A glutamine on one strand of this target, a bacterial cytoplasmic protein, sits in the middle of a site that stretches from a loop to a helix. Its amide side chain can both donate and accept hydrogen bonds.

Target sequence: MSEAEGKEKLQMSMDPNNLYREDIFTDFKVGRIRQLTPVRVDGGPDKNRKLVFIGETQVRISTNDIIPVQCDIDARNLMEAIEKFPEAVHLQMDRMVKEAQELKRQSESRIIVPGK

Starting minibinder: SKLAALYELAGYPDRMFSDDGSFDAIDDGRPVRYDANDPEDRRRGRAWKLRQIARAIEEAEAQ

Folding the sequences together gives this model.
């Protein structure tokens, strides 16, 4: 919903208490990892907040379509994020497959058969 | 078991996936761009992804 009062709620000021330094790592082959490092307003590390890792890649499905995939990687550092990257992608894809199966099942069950 | 080969890693997203999460697709033979900053396009882009997966599932089950 576009909020009718969205300008009042749309904050244009950057929040100095929610700053991250974003680093992007790629091997130009399997994908990208975004590392979000929480920082204080002076740019130094904010050790009270957790690092965030996001994996980004593409997958080819059996009909030859390619879809972009983003997934959280539960990791404490970049090496662990690299190690967990394949399983994080598979978990995200498994979730999407299950959702597609459920939507397919729902659409089939909504068919109304007259006279029955 | 045929679902085990449903997808494979296609690799580094240098053309399809913009920095803000927007992406290009072909929908019913027509090029389309789903803008991640537009809530309606986020919904449509996600629906497009799910339709591609659902089509792949149907094909695998028909085998």
């Amino acid at each position: 919903m576009s909020e009718a009062e969205g300008k009042e709620k749309l904050q244009m000021s950057m929040d100095p208490n929610n700053l991250y330094r974003e680093d992007i790592f790629t091997d130009f082959k399997v994908g990208r990892i975004r590392q979000l490092t929480p920082v204080r307003v002076d740019g130094g590390p904010d050790k009270n907040r957790k690092l965030v890792f996001i994996g980004e890649t593409q997958v080819r499905i059996s009909t030859n379509d390619i879809i972009p995939v983003q997934c959280d990687i539960d990791a404490r550092n970049l090496m662990e994020a690299i190690e967990k990257f394949p399983e994080a992608v598979h978990l995200q894809m498994d979730r999407m497959v299950k959702e597609a199966q459920e939507l397919k099942r729902q659409s089939e069950s909504r068919i109304i058969v007259p006279g029955k | 078991s045929k679902l085990a080969a449903l997808y494979e890693l296609a690799g580094y997203p240098d053309r399809m996936f913009s920095d803000d999460g927007s992406f290009d697709a072909i929908d019913d033979g027509r090029p389309v761009r789903y803008d991640a900053n537009d809530p309606e396009d986020r919904r449509r882009g996600r629906a497009w992804k799910l339709r591609q997966i659902a089509r792949a599932i149907e094909e695998a089950e028909a085998q």

All structures and binding outcomes here come from computer prediction, not from measurement. The binder lays a long loop along that glutamine, target Gln58, and rests its second helix against the target's helix and neighbouring strand. Each mutant is built on and compared with the baseline, the best binder so far.

Problem: What does Asp19Gln/Ala56Leu do to the starting binder?

Solution: It is expected to reduce affinity sharply. In the baseline, Asp19's backbone hydrogen-bonds to target Arg34, and Ala56 rests on target Ile61. Leucine may crowd that spot, but the mutant has no reliable pose to check.

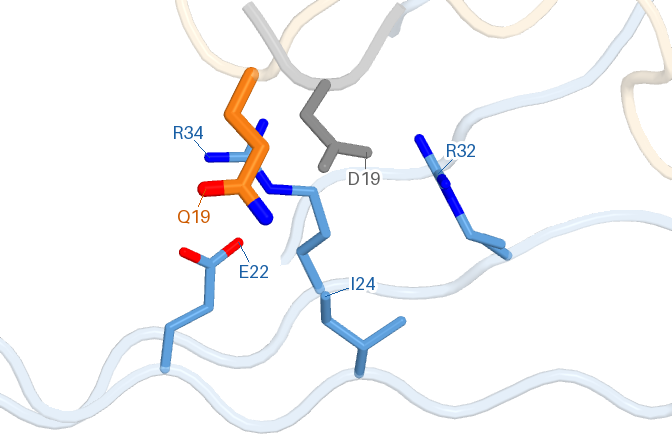
Asp19Gln near target Arg32 and Arg34, with the old side chain gray, the new one orange and target residues blue. Here and below, any dashes link polar atoms that lie close in one sampled model; only those that persist from model to model count as bonds in the text.

Problem: How does Ile53Leu/Glu61Leu, in the second helix, compare?

Solution: A large drop in affinity is expected. Ile53 nestles among target Ile67, Met96, Val97 and Ala100, while Glu61 forms a salt bridge with target Lys104 that leucine cannot make. The mutant's placement is uncertain, and neither mutation can be singled out.

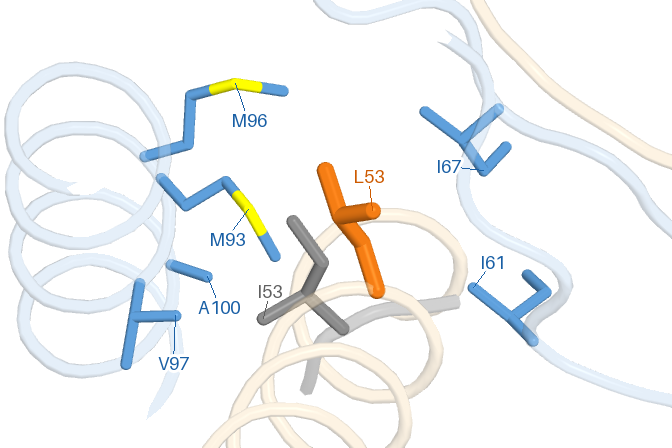
Ile53Leu among target Ile67, Met96, Val97 and Ala100.

Problem: What follows from Gln52Met/Ala54Pro?

Solution: The pair is expected to reduce affinity greatly. Gln52 lies against target Asp65 and Ile67, whereas Ala54 only grazes the target. No dependable pose emerges; proline, lacking a backbone NH, plausibly disrupts the helix.

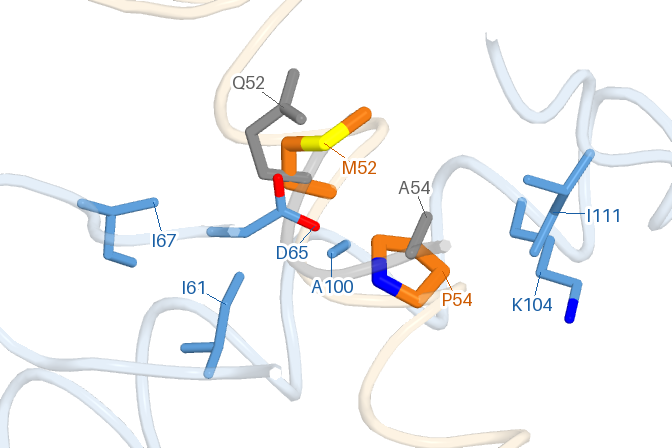
Gln52Met/Ala54Pro with target Asp65, Ile67, Ala100 and Lys104.

Problem: What about Lys49Pro/Gln52Glu?

Solution: Affinity is expected to fall. Pro49 reaches target Ile67 and Pro68 but loses lysine's contact with target Met96 and its hydrogen bond to the Pro68 backbone. Glu52 puts a negative charge beside target Asp65. Either could be costly.

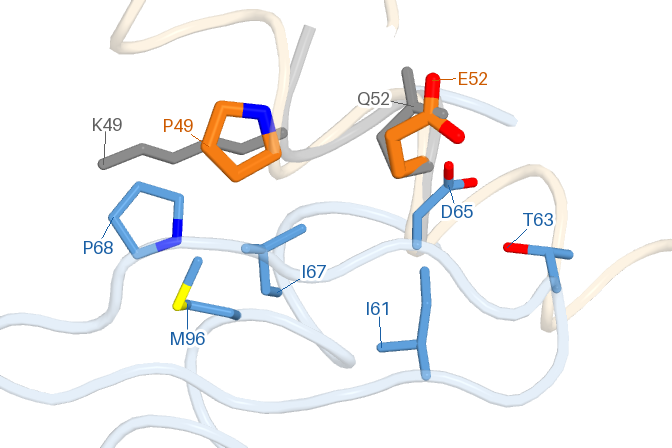
Lys49Pro/Gln52Glu near target Asp65, Ile67, Pro68 and Met96.

Problem: How does Glu8Ala/Glu58Asp fare?

Solution: Expected affinity is about the same, so the baseline stays. Ala8 keeps the backbone hydrogen bond with target Arg60 but loses the salt bridge, while Asp58 gains one with target Lys104. The changes may offset each other, or both may matter little.

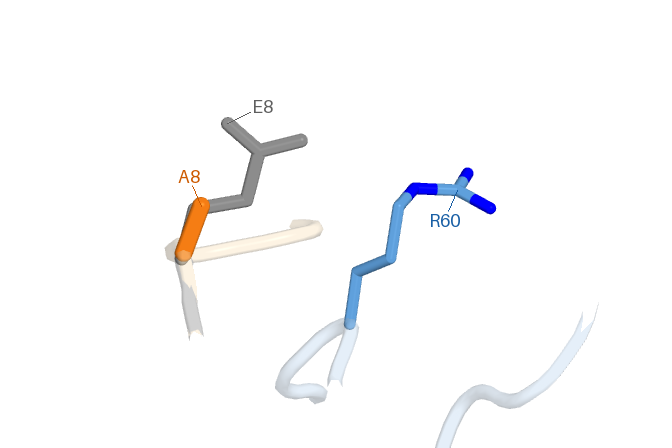
Glu8Ala beside target Arg60.

Problem: What happens with Lys49Phe alone?

Solution: It is expected to reduce affinity, and its pose is uncertain. Lysine's flexible chain lies along target Ile67, Pro68 and Met96, and its amine can donate a hydrogen bond to the Pro68 backbone. Neither phenylalanine nor proline offers that combination, which may explain both results.

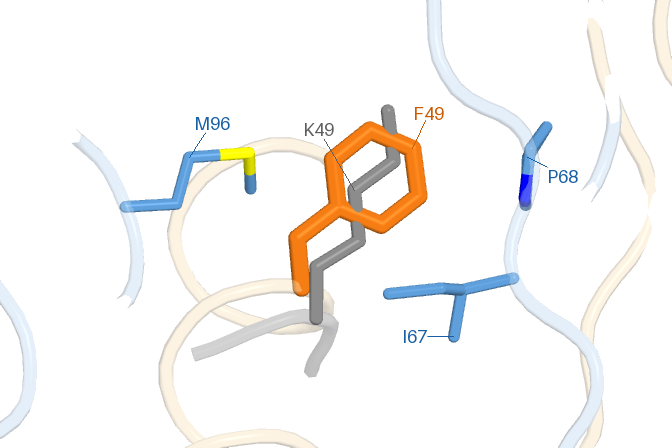
Lys49Phe with target Ile67, Pro68 and Met96.

Problem: What does Arg15Phe/Phe17Met do in the long loop?

Solution: It is expected to enhance affinity and becomes the baseline. Arg15 has no lasting contact, whereas Phe15 covers target Arg32, Glu56, Thr57 and Gln58, whose side-chain carbons can support a ring. Met17 keeps phenylalanine's contacts with target Glu56, Pro68 and Gln70. The backbones of binder Pro13 and Met16 also gain hydrogen bonds to target Gln58. The credit is shared for now.

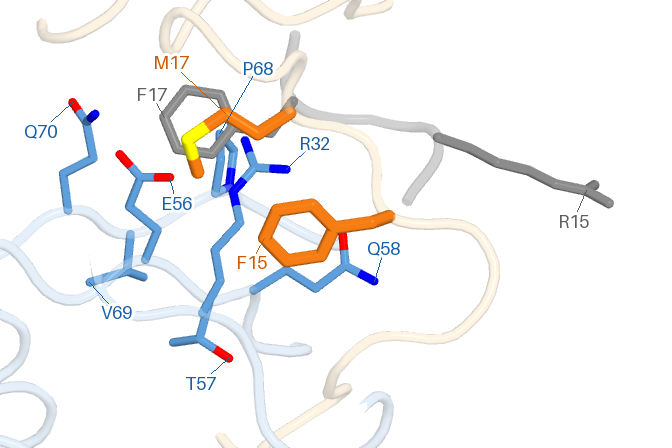
Arg15Phe/Phe17Met near target Arg32, Glu56, Gln58 and Pro68.

Problem: How does Tyr7Leu/Tyr12Arg compare with this baseline?

Solution: Lower affinity is expected. Leu7 keeps the contacts with target Val59, Ile61 and Met93 but loses the hydrogen bond to target His90. Arg12 retains target Phe28 and the backbone bond with target Lys29, yet no longer covers target Thr26, Lys29 and Gly31. The missing ring at 12 is a plausible cause.

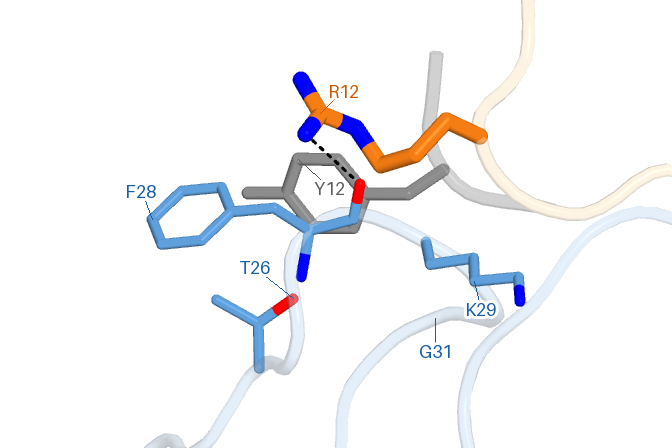
Tyr12Arg beside target Thr26, Phe28, Lys29 and Gly31.

Problem: What is the effect of Arg46Leu/Glu58Asn?

Solution: It is expected to reduce affinity severely. Arg46 pairs with target Glu99, and Glu58 lies against target Lys104. Both replacements are neutral, so lost charge complementarity may be responsible, though no trustworthy pose confirms it.

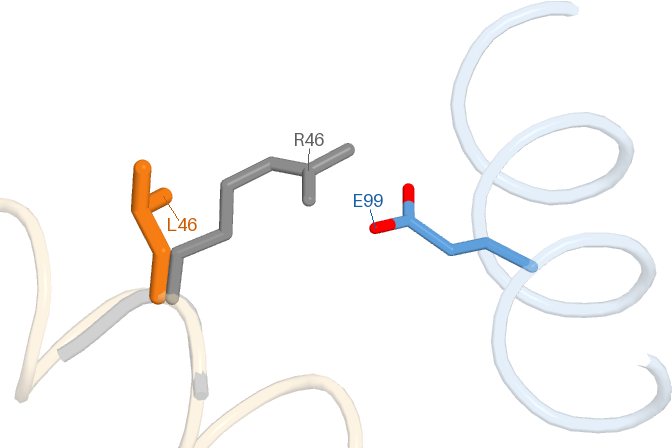
Arg46Leu beside target Glu99, with the mutant laid onto the earlier pose.

Problem: What does Ile53Leu do by itself?

Solution: Expected affinity hardly moves, and Ile53 stays. Leucine keeps target Met96 and trades target Ile67, Val97 and Ala100 for Met93. This hydrophobic patch seems to accept either shape, which points to Glu61Leu, or the combination, in the earlier double mutant, although that had a different baseline.

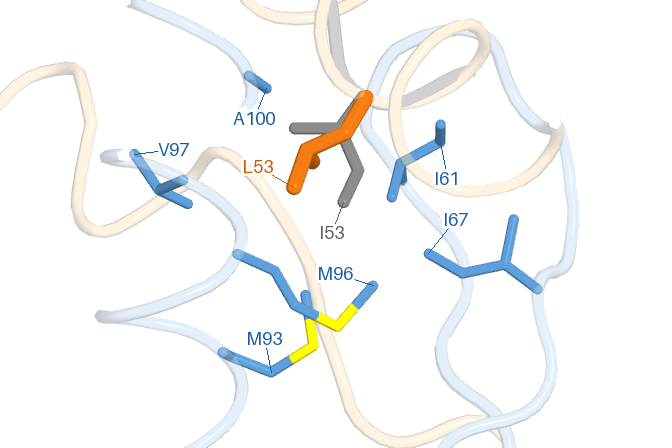
Ile53Leu with target Ile67, Met93, Met96 and Val97.

Problem: What about Leu50Ile/Ile53Gln?

Solution: A steep loss of affinity is expected, with no well-defined pose. Leu50 lies on target Met96, Glu99 and Leu103, next to Ile53's patch. Isoleucine remains hydrophobic, so a polar amide among the nonpolar neighbours of position 53 is the likelier problem.

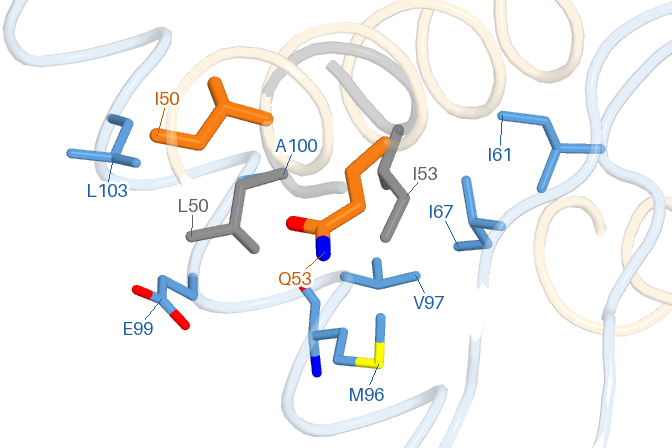
Leu50Ile/Ile53Gln against target Ile67, Met96, Ala100 and Leu103.

Problem: How does Met16Tyr/Glu58Tyr fare?

Solution: Affinity is expected to drop heavily. Met16 fits against target Ile66, Ile67 and Pro68, and Glu58 against target Lys104. A bulky ring may not fit one place or the other, but the mutant cannot be placed with confidence.

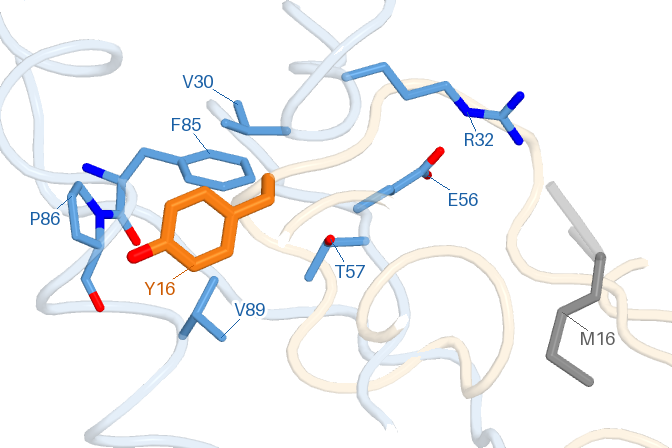
Met16Tyr laid onto the earlier pose, with target Arg32, Glu56, Thr57 and Phe85.

Problem: What follows from Leu9Tyr?

Solution: No real change in affinity is expected, so Leu9 remains. Tyrosine keeps target Thr57 and exchanges target Val30 for Phe85 and Val89. There appears to be room for a ring, but no net benefit.

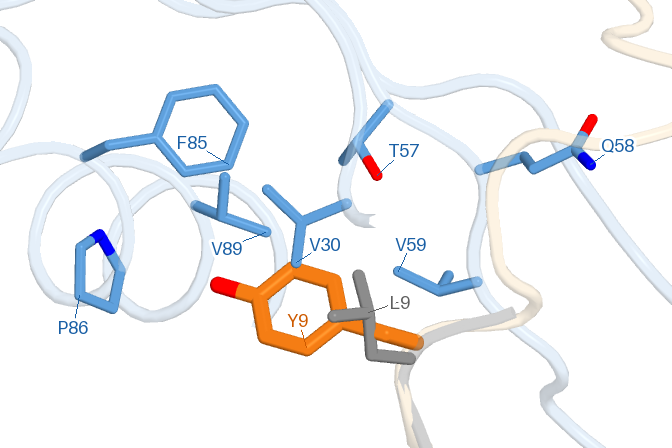
Leu9Tyr near target Val30, Thr57, Phe85 and Val89.

Problem: What does Asp19His/Leu50Lys do?

Solution: It is expected to reduce affinity. His19 touches target Ile24 and Arg32 but loses the salt bridge to Arg32 and the backbone bond to target Arg34. Lys50 gains a salt bridge with target Glu99 while giving up target Met96 and Leu103. The new ion pair apparently cannot repay these losses.

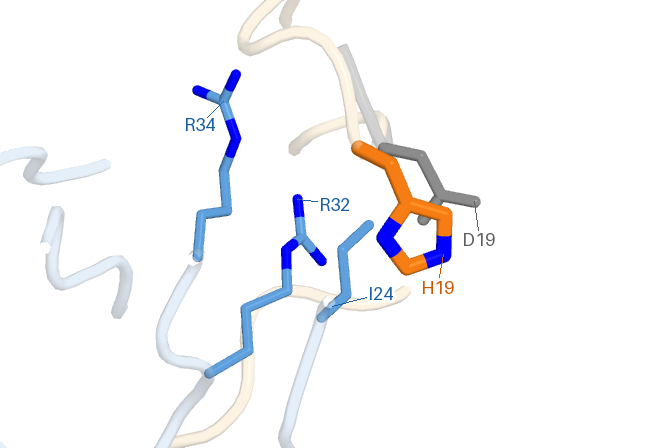
Asp19His with target Ile24, Arg32 and Arg34.

Problem: How does Pro13Arg, in the long loop, compare?

Solution: Enhanced affinity is expected, making this the baseline. Either residue hydrogen-bonds to target Gln58 through its backbone, so direct contacts do not explain the gain. Removing proline may let the loop settle: binder Leu6 regains a backbone bond with target Ser62, and binder Tyr12 touches target Arg32 again.

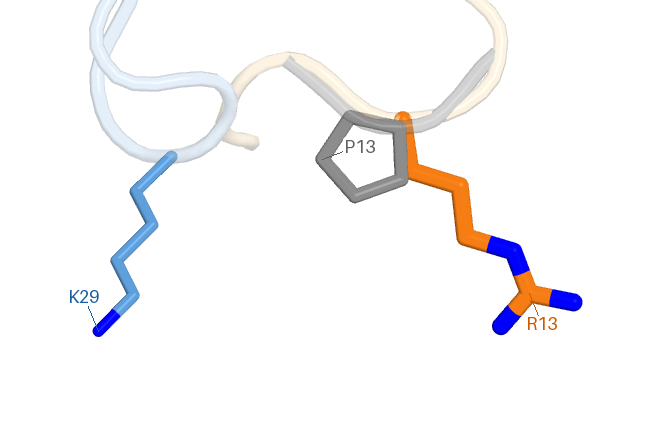
Pro13Arg near target Lys29.

Problem: What happens with Tyr7Leu/Gln52Met?

Solution: The pair is expected to enhance affinity, and both mutations are carried forward. Leu7 keeps target Val59, Ile61 and Met93 without the bond to target His90. Met52 touches target Asp65 as well as Ile67, and a nonpolar chain may suit that isoleucine better than an amide. Both mutations appear in earlier losing pairs, so a pair's result need not describe each member.

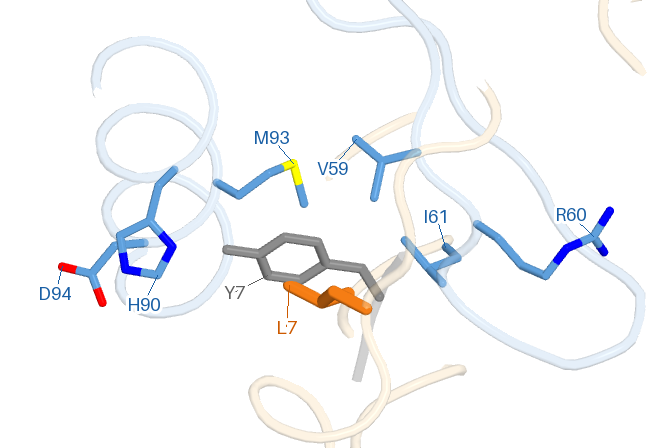
Tyr7Leu among target Val59, Ile61, His90 and Met93.

Problem: What is the effect of Leu7Tyr/Leu50Ile?

Solution: Expected affinity stays level, and the baseline holds. Tyr7 restores the bond to target His90, while Ile50 keeps target Met96, Glu99 and Ala100 but loses Leu103. Unless these effects cancel, both positions tolerate the swap, hinting that Met52 drives the preceding gain.

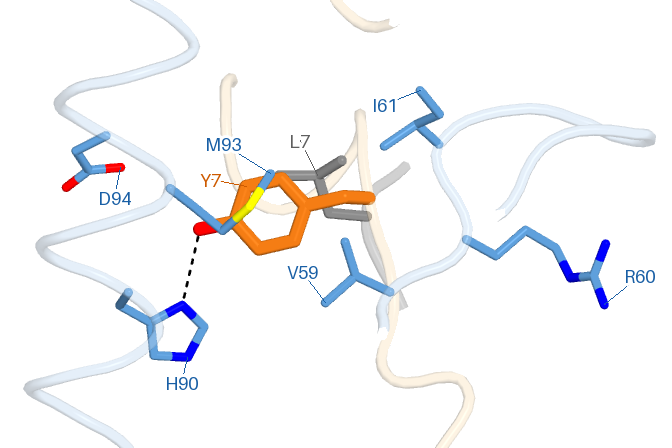
Leu7Tyr with target Val59, Ile61, His90 and Met93.

Problem: What about Phe15Gln/Ala54Ile?

Solution: It is expected to reduce affinity markedly. Gln15 keeps none of the ring's contacts with target Arg32, Glu56, Thr57 and Gln58, while Ile54 presses on target Ala100. Like arginine, glutamine finds no stable partner at 15, suggesting the ring matters, though bulk at 54 may also hurt.

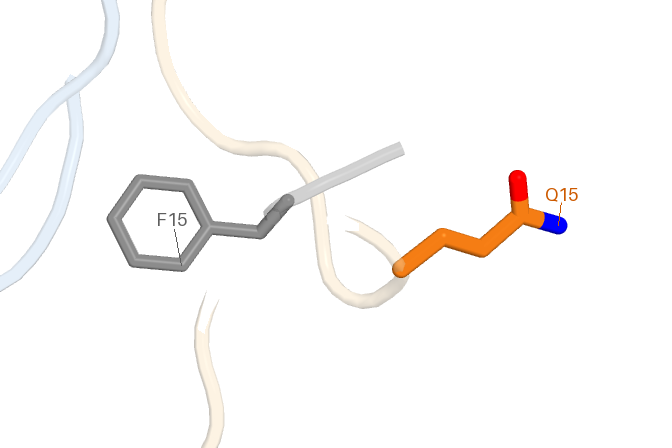
Phe15Gln, with the old binder laid onto the new pose and no target residue close enough to draw.

Problem: What does Met17Phe do alone?

Solution: Affinity is expected to decline, so Met17 stays. Phenylalanine keeps target Glu56 and Pro68 but swaps target Gln70 for Val69, and binder Tyr12 loses target Arg32. Flexible methionine probably fits this loop better and may contribute to the earlier Arg15Phe/Phe17Met gain.

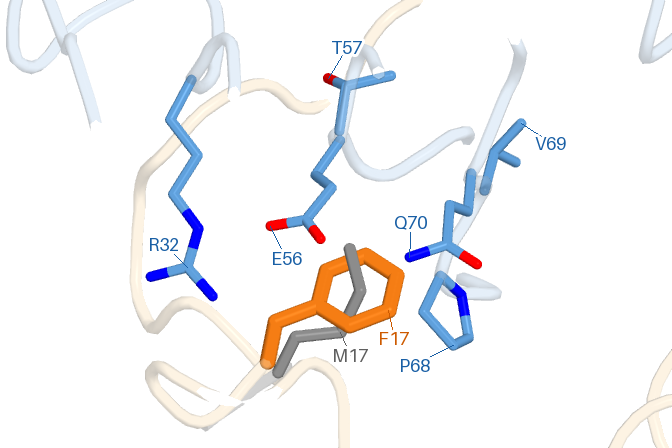
Met17Phe near target Glu56, Pro68, Val69 and Gln70.

The best design overall carries Tyr7Leu/Pro13Arg/Arg15Phe/Phe17Met/Gln52Met. It has a confidently modelled interface and is expected to enhance affinity greatly over the starting binder.

Final sequence: SKLAALLELAGYRDFMMSDDGSFDAIDDGRPVRYDANDPEDRRRGRAWKLRMIARAIEEAEAQ

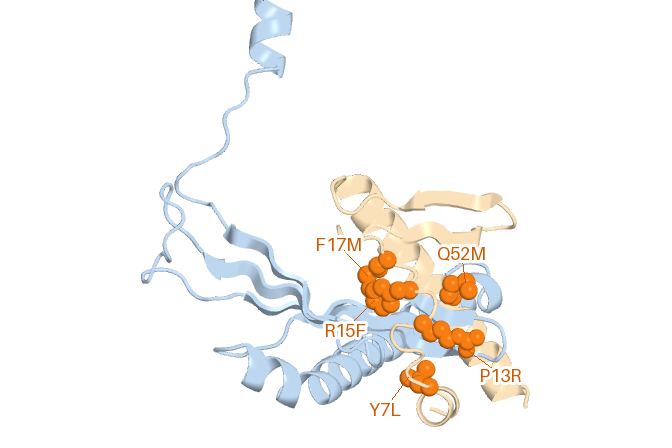
The final complex, with the target pale blue, the binder pale orange and side chains that differ from the start as orange spheres.

The predictions favor a binder loop whose backbone hydrogen-bonds to target Gln58, Arg60 and Lys29. On that loop they favor aromatic rings at 12 and 15, arginine over proline at 13, methionine at 16 and 17, and aspartate at 19 facing target Arg32. Positions 7 and 9 accept leucine or tyrosine.

On the binder's helix, they favor aliphatic side chains at 50 and 53 against the patch around target Met96, methionine at 52 over target Ile67, and lysine at 49 reaching the backbone of target Pro68. Arg46 and acidic residues at 58 and 61 complement target Glu99 and Lys104, although Glu61's salt bridge is absent from the final model.

They disfavor proline within the helix, polar side chains at 15, 50 or 53, a negative charge at 52, and extra bulk at 16, 54 or 56. These warnings rest on double mutants, so they are less certain than the preferences for Arg13, Met17 and Lys49, each tested alone.